Scientist: The target is a gamma carbonic anhydrase family protein from Actinomycetota, and the binder is a helical miniprotein of 72 residues.

Target sequence: MAIYALGELEPTLGNDVYVHPDATVIGNVTLGDGASVWPGAVLRGDYGTISIGARTNIQDGTVIHCTPIDPTTIGAGCVVGHNAHIEGSTIGDNCLIASGSVVLNGSVIGSGAVVGAGAVVPFKFEVPSRAMALGVPAKVRAGFEVPEDHVELNVEMYYHNAQYYRTALRRLDEPDTRA

Starting binder: MDEKIKALKEQARKNNDPVQFLWGLIDLLQSDVEFQLALFSGKISAEEIVEDLANGDFEKAIKEQYKKFFGR

A model of the two together, with the target as the first chain:
């Protein structure tokens, strides 16, 4: 179990939350009902606050940090893909933060928006609701609106898999170290 | 794009594992910019992807797996 208090800063977990044993959750982190955190992910709420909404999944290797000026808030029903980096952003509900993307301080991602794979959202950049932002630096793609239910399958698959992992995951080896 | 979807379909059918297809599909959705653009611009439809894959038995298997984990 990789959930840590840091002094008086303790994570708050809702109902049906899954945190993988190889994930790291430190300090002032709130995980909403049915949220999940997957292997190698790091949520470090030591300098500011991190809030993760209900049923949001934080996938493998993703790193989330924060500052006092720029707390990190991710809404409900979001997908944060593998190896993302989120620092000090306000992200709405039902967003896709795709794999390998970087979302930086003071940025705002409107509900239902997509940050495309490998994109870098710069400081204070705004992605409108149901828009798609791509590239380095990210730019909003004109000419369409992302469908409202675009993450629904992913959210359901990860929520379901988290319930399975809660009961079915069994470690077959024990660390043989002084640590 | 059609080639990546065809490969997912072939592998899932070969393994008789419709859930494997669903995992592959969401992997493309979150990791592949060309797939993201095609799907979100409407050049391909999620309904068409599922319809093209599933006969009644394949779709039923996906729904049954869903019920198993959600208790409904």
């Amino acid at each position: 179990m990789a959930i840590y208090a840091l002094g008086e800063l303790e994570p708050t977990l809702g109902n049906d939350v899954y945190v993988h044993p190889d994930a790291t959750v430190i300090g002032n982190v709130t995980l909403g009902d049915g949220a999940s955190v997957w292997p190698g992910a790091v949520l470090r709420g030591d300098y500011g606050t991190i809030s993760i909404g209900a049923r949001t999944n934080i996938q493998d290797g993703t790193v989330i940090h924060c500052t006092p000026i720029d707390p990190t808030t991710i809404g409900a029903g979001c997908v944060v893909g593998h190896n993302a980096h989120i620092e000090g952003s306000t992200i709405g509900d039902n967003c896709l933060i795709a794999s390998g993307s970087v979302v930086l301080n003071g940025s705002v991602i409107g509900s239902g928006a997509v940050v495309g794979a490998g994109a870098v959202v710069p400081f204070k950049f705004e992605v409108p609701s149901r828009a798609m932002a791509l590239g380095v630096p990210a730019k909003v793609r004109a000419g369409f609106e992302v469908p409202e239910d675009h993450v629904e399958l992913n959210v359901e698959m990860y929520y379901h898999n988290a319930q399975y992992y809660r009961t079915a995951l069994r470690r077959l080896d024990e660390p043989d170290t002084r640590a | 794009m059609d080639e990546k979807i065809k490969a997912l379909k072939e592998q899932a059918r070969k393994n008789n594992d419709p859930v494997q297809f669903l995992w592959g599909l969401i992997d493309l959705l979150q990791s592949d910019v060309e797939f993201q653009l095609a799907l979100f611009s409407g050049k391909i439809s999620a309904e068409e992807i599922v319809e093209d894959l599933a006969n009644g038995d394949f779709e039923k298997a996906i729904k049954e797996q869903y019920k198993k984990f959600f208790g409904r």

What does the site look like?

Colleague: One part is a helical stretch of the target from His150 to Asn161, including the nonpolar Leu153 and Met157. The rest is loops, which offer polar groups such as Gln59 and Ser99 and greasy side chains such as Leu96, Val114 and Met132. All structures and binding effects here are computed, not measured. Each variant is compared with the reference, meaning the best design so far.

Scientist: What does L22V do in the binder's second helix?

Colleague: It is predicted to bind worse. Leu22 rests against target Met157, and valine keeps that contact while adding Leu153. Elsewhere, though, binder Ile26, Phe40 and Phe69 lose target Tyr158, Leu96 and His160, respectively. The shorter, beta-branched side chain may shift how the binder sits, so leucine stays.

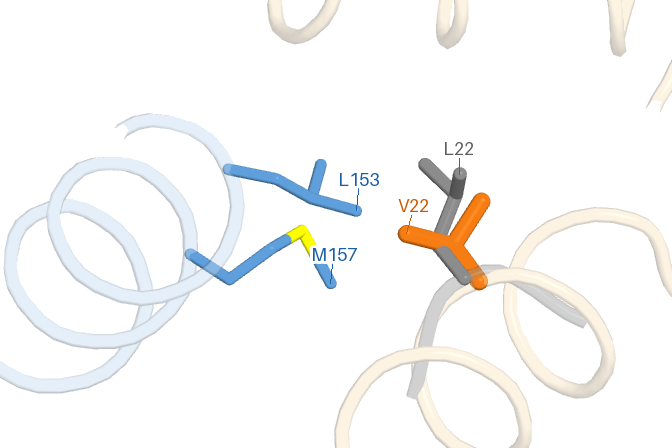
L22V beside target Leu153 and Met157, with the old side chain in gray, the new one in orange and target residues in blue. Here and below, any dashes link polar atoms that lie close in one sampled model; the description keeps to bonds found in a majority of the models.

Scientist: And L29A, further along that helix?

Colleague: Predicted affinity is much higher. Leu29 only grazes target Leu96 and His150, and alanine retains just the faint contact with Leu96. The contacts don't explain the gain, though shedding bulk may let neighboring residues settle better. This variant becomes the reference.

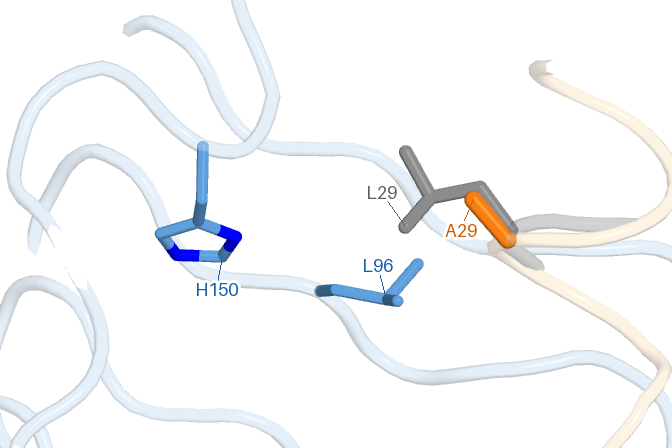
L29A with target Leu96 and His150.

Scientist: How does G42I fare, in the loop after the third helix?

Colleague: It is expected to hurt greatly. Gly42 just brushes target Pro147, and with isoleucine the binder cannot be placed reliably, so there are no new contacts to read. Glycine allows tight turns and close approaches, either of which a bulky side chain could spoil. Gly42 is kept.

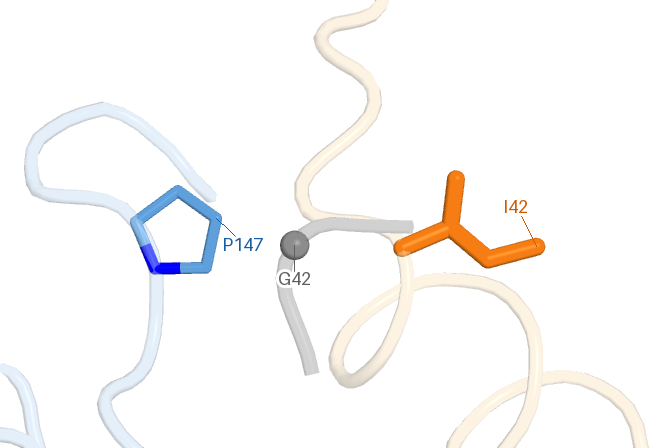
G42I near target Pro147.

Scientist: What about Q36G, in the third helix?

Colleague: That variant is predicted to bind far worse. Gln36 hydrogen-bonds to the backbone of target Ala117 and lies against Met132. Glycine loses the bond and scarcely reaches Met132, while binder Leu37 parts from target Leu134 and binder Phe69 from target Glu156. Glycine may also loosen the helix. The swap is dropped.

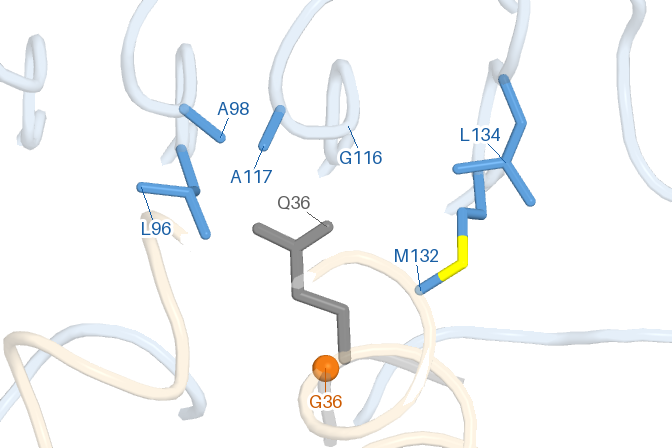
Q36G among target residues including Ala117, Met132 and Leu134.

Scientist: And Q36F at the same position?

Colleague: Predicted affinity is much lower. The ring meets target Leu96, Val114 and Met132 but cannot make the bond to Ala117. Binder Phe40 gives up target Leu96 and Val114 and picks up Pro147, and binder Leu37 trades target Leu134 for Arg141. The new ring seems to compete with Phe40 for space. Both swaps at this position remove the hydrogen bond, which suggests it matters, and Gln36 stays.

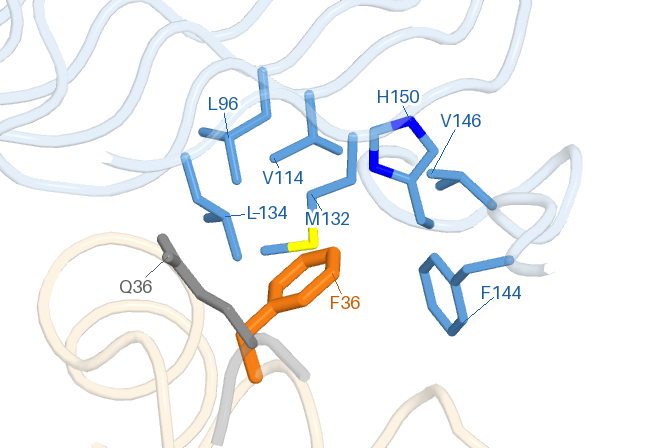
Q36F with target residues including Leu96, Val114 and Met132.

Scientist: What happens with A46I, in the fourth helix?

Colleague: It outperforms the reference in silico. Alanine hardly reaches target Leu153, whereas isoleucine sits against it. Covering more of that nonpolar side chain is the likely benefit. Ile46 joins Ala29 in the reference.

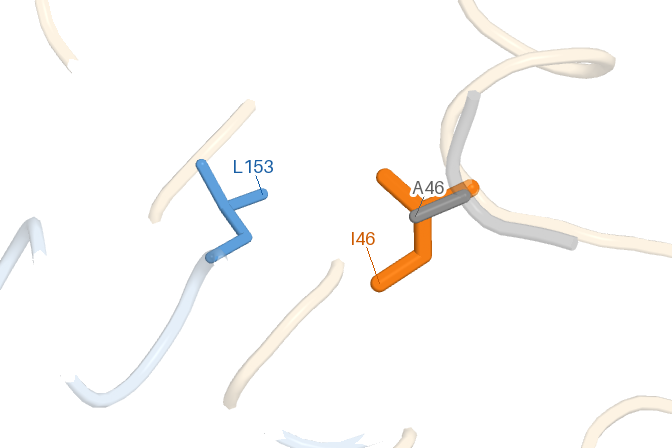
A46I next to target Leu153.

Scientist: How about Y66L, in the fifth helix?

Colleague: The swap is predicted to be harmful. Tyrosine and leucine both touch target Leu153, so the contacts alone give no reason. Perhaps the broad ring covers that surface better or supports the binder's own fold. Tyr66 remains.

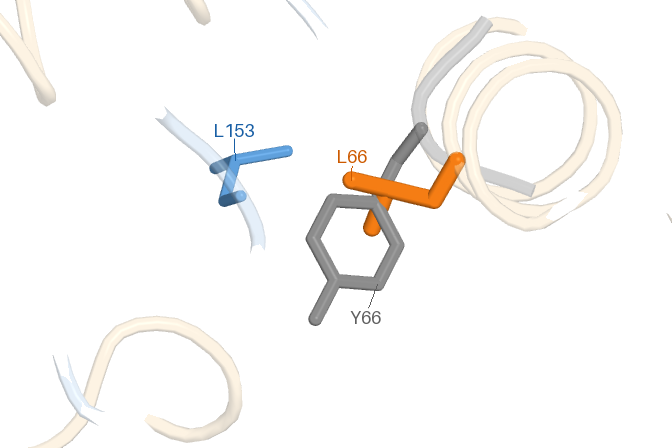
Y66L next to target Leu153.

Scientist: What does F40R do, back in the third helix?

Colleague: It is expected to hurt severely. Phe40 nestles among target Leu96, Val114, Met132, Val146 and His150, and with arginine no dependable bound arrangement emerges. This mostly nonpolar patch probably offers little to repay the cost of burying a charge. The reference keeps phenylalanine.

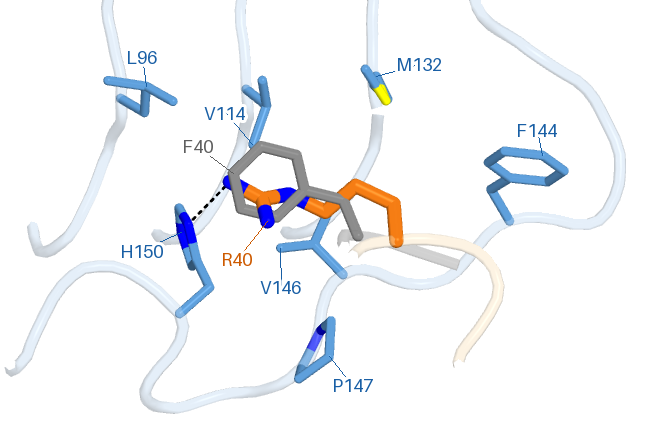
F40R amid target residues including Leu96, Val114, Met132, Val146 and His150.

Scientist: And F70L, near the binder's C-terminus?

Colleague: This variant is predicted to bind better. From the fifth helix, Phe70 touches target Glu152, Leu153 and Glu156, and leucine keeps Glu152 and Leu153. Binder Phe69 also loses target Leu153 and Glu156. Lost contacts don't readily explain a gain, but a smaller side chain may fit more easily beside the glutamates. Leu70 is carried forward with Ala29 and Ile46.

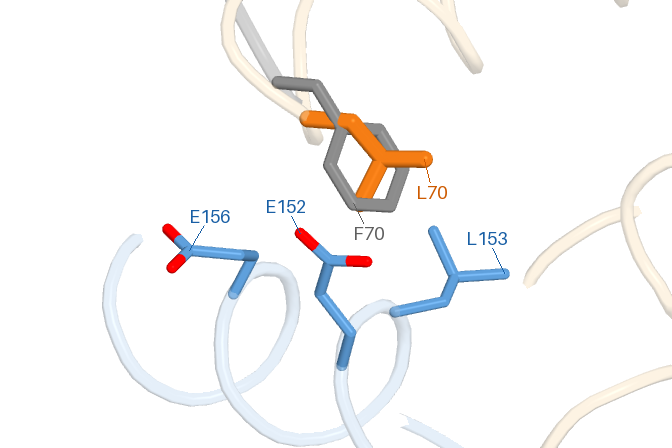
F70L with target Glu152, Leu153 and Glu156.

Scientist: What comes of Q30Y, in the second helix?

Colleague: It underperforms in silico by a wide margin. Gln30 hydrogen-bonds to target Gln59 and Asn154, while its backbone bonds to Ser99. Tyrosine preserves the backbone bonds and gains a hydrogen bond to target Tyr158, but merely leans on Gln59 and Asn154. A large, rigid ring probably fits this polar spot poorly. Gln30 stays.

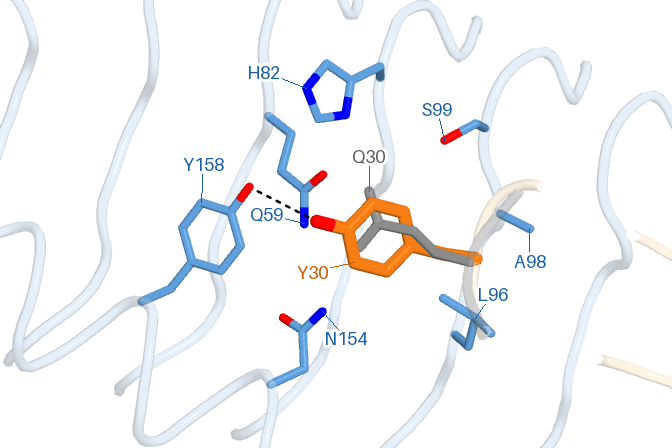
Q30Y among target residues including Gln59, Ser99, Asn154 and Tyr158.

Scientist: Returning to the fourth helix, how does I46L compare?

Colleague: Predicted affinity is about the same. Leucine lies against target Leu153 as isoleucine does. Given the result with alanine, this position seems to need nonpolar reach more than a particular branching pattern. The reference retains Ile46.

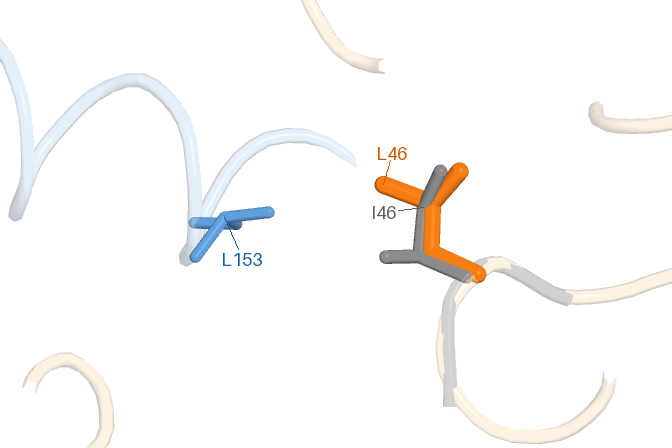
I46L beside target Leu153.

Scientist: And the same swap in the second helix, I26L?

Colleague: It is predicted to be harmless, with no real gain. Ile26 contacts target Leu153, Asn154, Met157 and Tyr158. Leucine keeps all but Tyr158, and binder Gln30 loses a backbone hydrogen bond to target Ser99. A similarly sized nonpolar residue apparently covers the target helix well enough. Ile26 is kept.

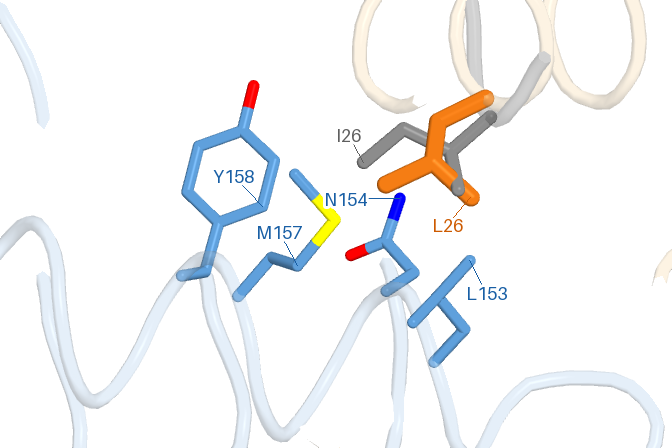
I26L with target Leu153, Asn154, Met157 and Tyr158.

Scientist: What about F69V, in the fifth helix?

Colleague: It is expected to make little difference. Phe69 lies against target Met157 and His160, whereas valine touches Glu156 and Met157, and binder Leu70 gains target Glu156. The new contacts may offset the lost one, or the ring may contribute little. The reference is unchanged.

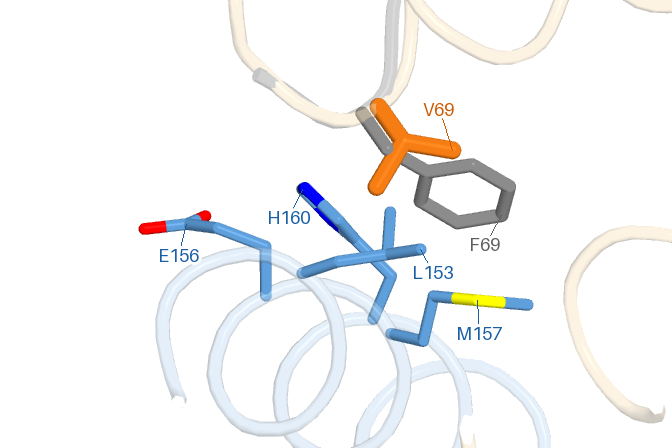
F69V near target Leu153, Glu156, Met157 and His160.

Scientist: How does Q30T fare, in the second helix?

Colleague: It performs on a par with the reference in silico. Threonine keeps the backbone bonds to target Ser99 and the hydrogen bond to Asn154, but lacks glutamine's bond to Gln59. That bond therefore looks dispensable, and its loss alone is unlikely to explain the tyrosine result. Gln30 remains.

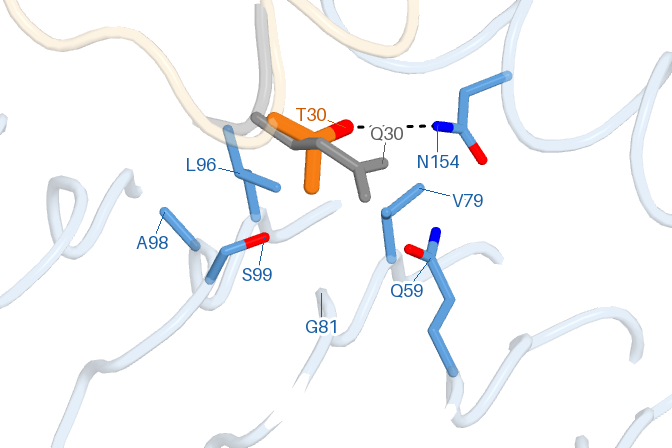
Q30T with target residues including Gln59, Ser99 and Asn154.

Scientist: And Q30N?

Colleague: Predicted affinity is essentially unchanged. Although shorter, asparagine reproduces glutamine's bonds to target Gln59, Asn154 and Ser99. Glutamine, threonine and asparagine share a modest size and a bond to Asn154, which may be what sets them apart from tyrosine. The reference still carries Gln30.

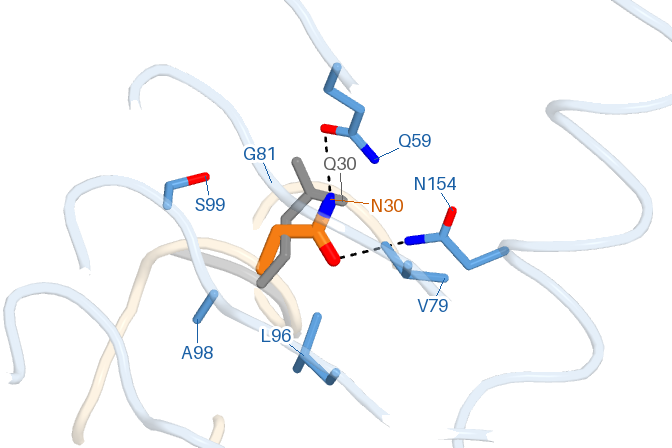
Q30N among target residues including Gln59, Ser99 and Asn154.

Scientist: What does F69Y do in the fifth helix?

Colleague: It is predicted to bind about as well. Tyrosine meets target Met157 and His160 just as phenylalanine does, and its hydroxyl adds no hydrogen bond to the target. With valine also tolerated, the position appears undemanding. Phe69 stays.

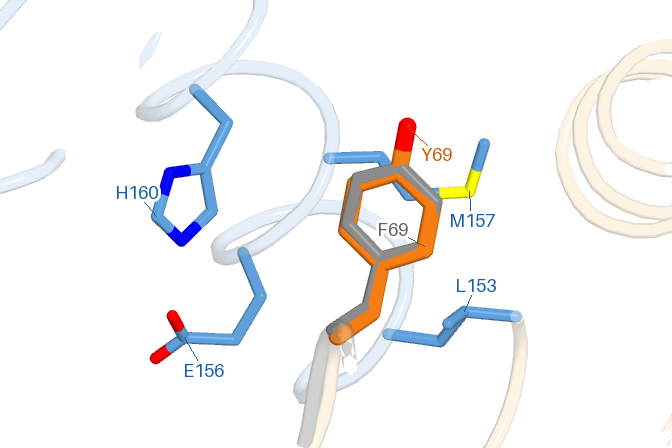
F69Y beside target Leu153, Glu156, Met157 and His160.

Scientist: How about V33I, early in the third helix?

Colleague: That swap is expected neither to help nor to hurt. Valine touches target Leu134, and isoleucine touches Ala117 instead. It looks like an even trade between nonpolar contacts on the target's loops, and Val33 is retained.

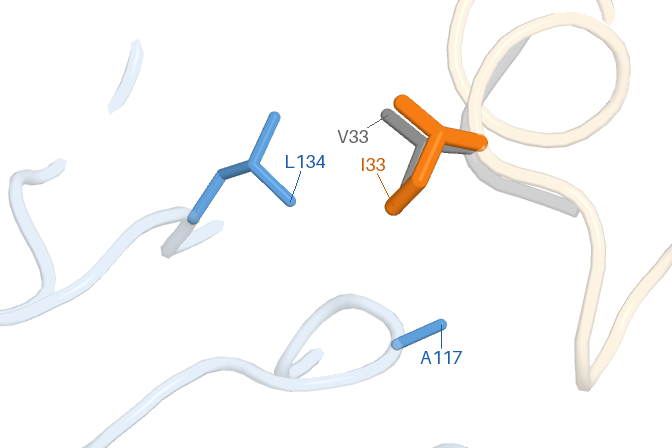
V33I with target Ala117 and Leu134.

Scientist: And V33R?

Colleague: It is predicted to be neutral. Arginine only skims target Leu134, where valine makes fuller contact. Binder Gln30 gains a contact with target Val79 and loses a backbone hydrogen bond to Ser99. Position 33 may be exposed enough for a charge to stay in water, unlike position 40. Val33 stays.

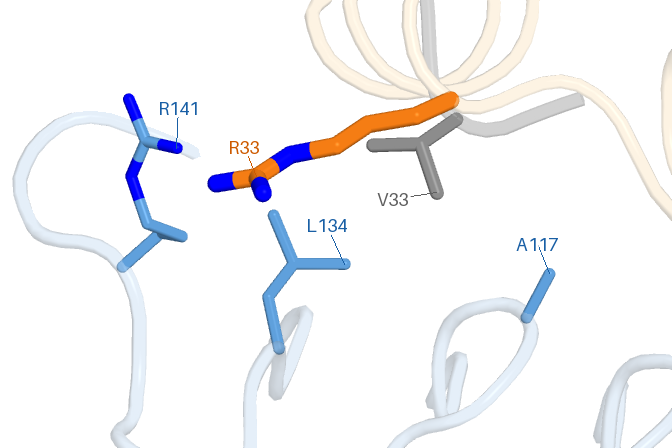
V33R near target Ala117, Leu134 and Arg141.

Scientist: Which design comes out best overall?

Colleague: The one carrying L29A, A46I and F70L. It is predicted to bind far better than the start, and its interface is modeled with confidence.

Final binder: MDEKIKALKEQARKNNDPVQFLWGLIDLAQSDVEFQLALFSGKISIEEIVEDLANGDFEKAIKEQYKKFLGR

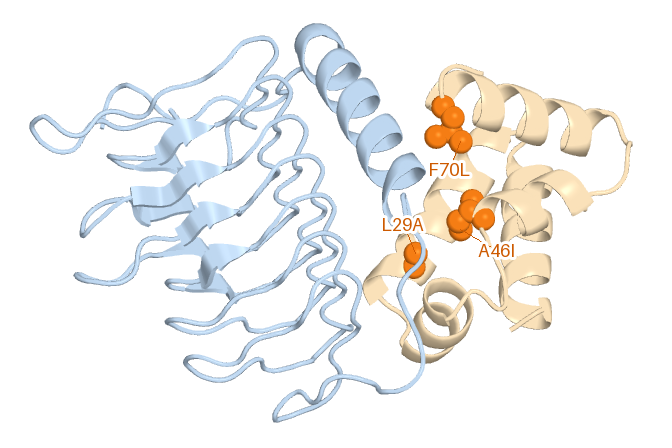
The whole final complex, with the target in pale blue, the binder in pale orange and side chains that differ from the start as orange spheres.

Scientist: So what does this target want from a binder?

Colleague: On the loop side, the predictions favor a large nonpolar residue, binder Phe40, in the patch around target Leu96, Val114 and Met132. They also favor well-placed polar groups: binder Gln36 bonding to the backbone of target Ala117, and glutamine, asparagine or threonine at binder position 30 bonding to target Asn154. The backbone of that residue and binder Ser31 hold target Ser99.

Along the target helix, they favor nonpolar cover for Leu153 and Met157. The binder supplies it through Leu22, Trp23, isoleucine or leucine at 26 and 46, Tyr66 and Leu70, although no swap tests Trp23. Size has to suit each spot, since alanine is preferred to leucine at 29 and leucine to phenylalanine at 70, while position 46 does better with more than alanine. Positions 33 and 69 accept varied side chains.

The predictions argue against valine at 22 and leucine at 66, and most strongly against tyrosine at 30, glycine or phenylalanine in place of the hydrogen-bonding Gln36, a charged arginine at 40, and a bulky isoleucine in place of the loop's Gly42.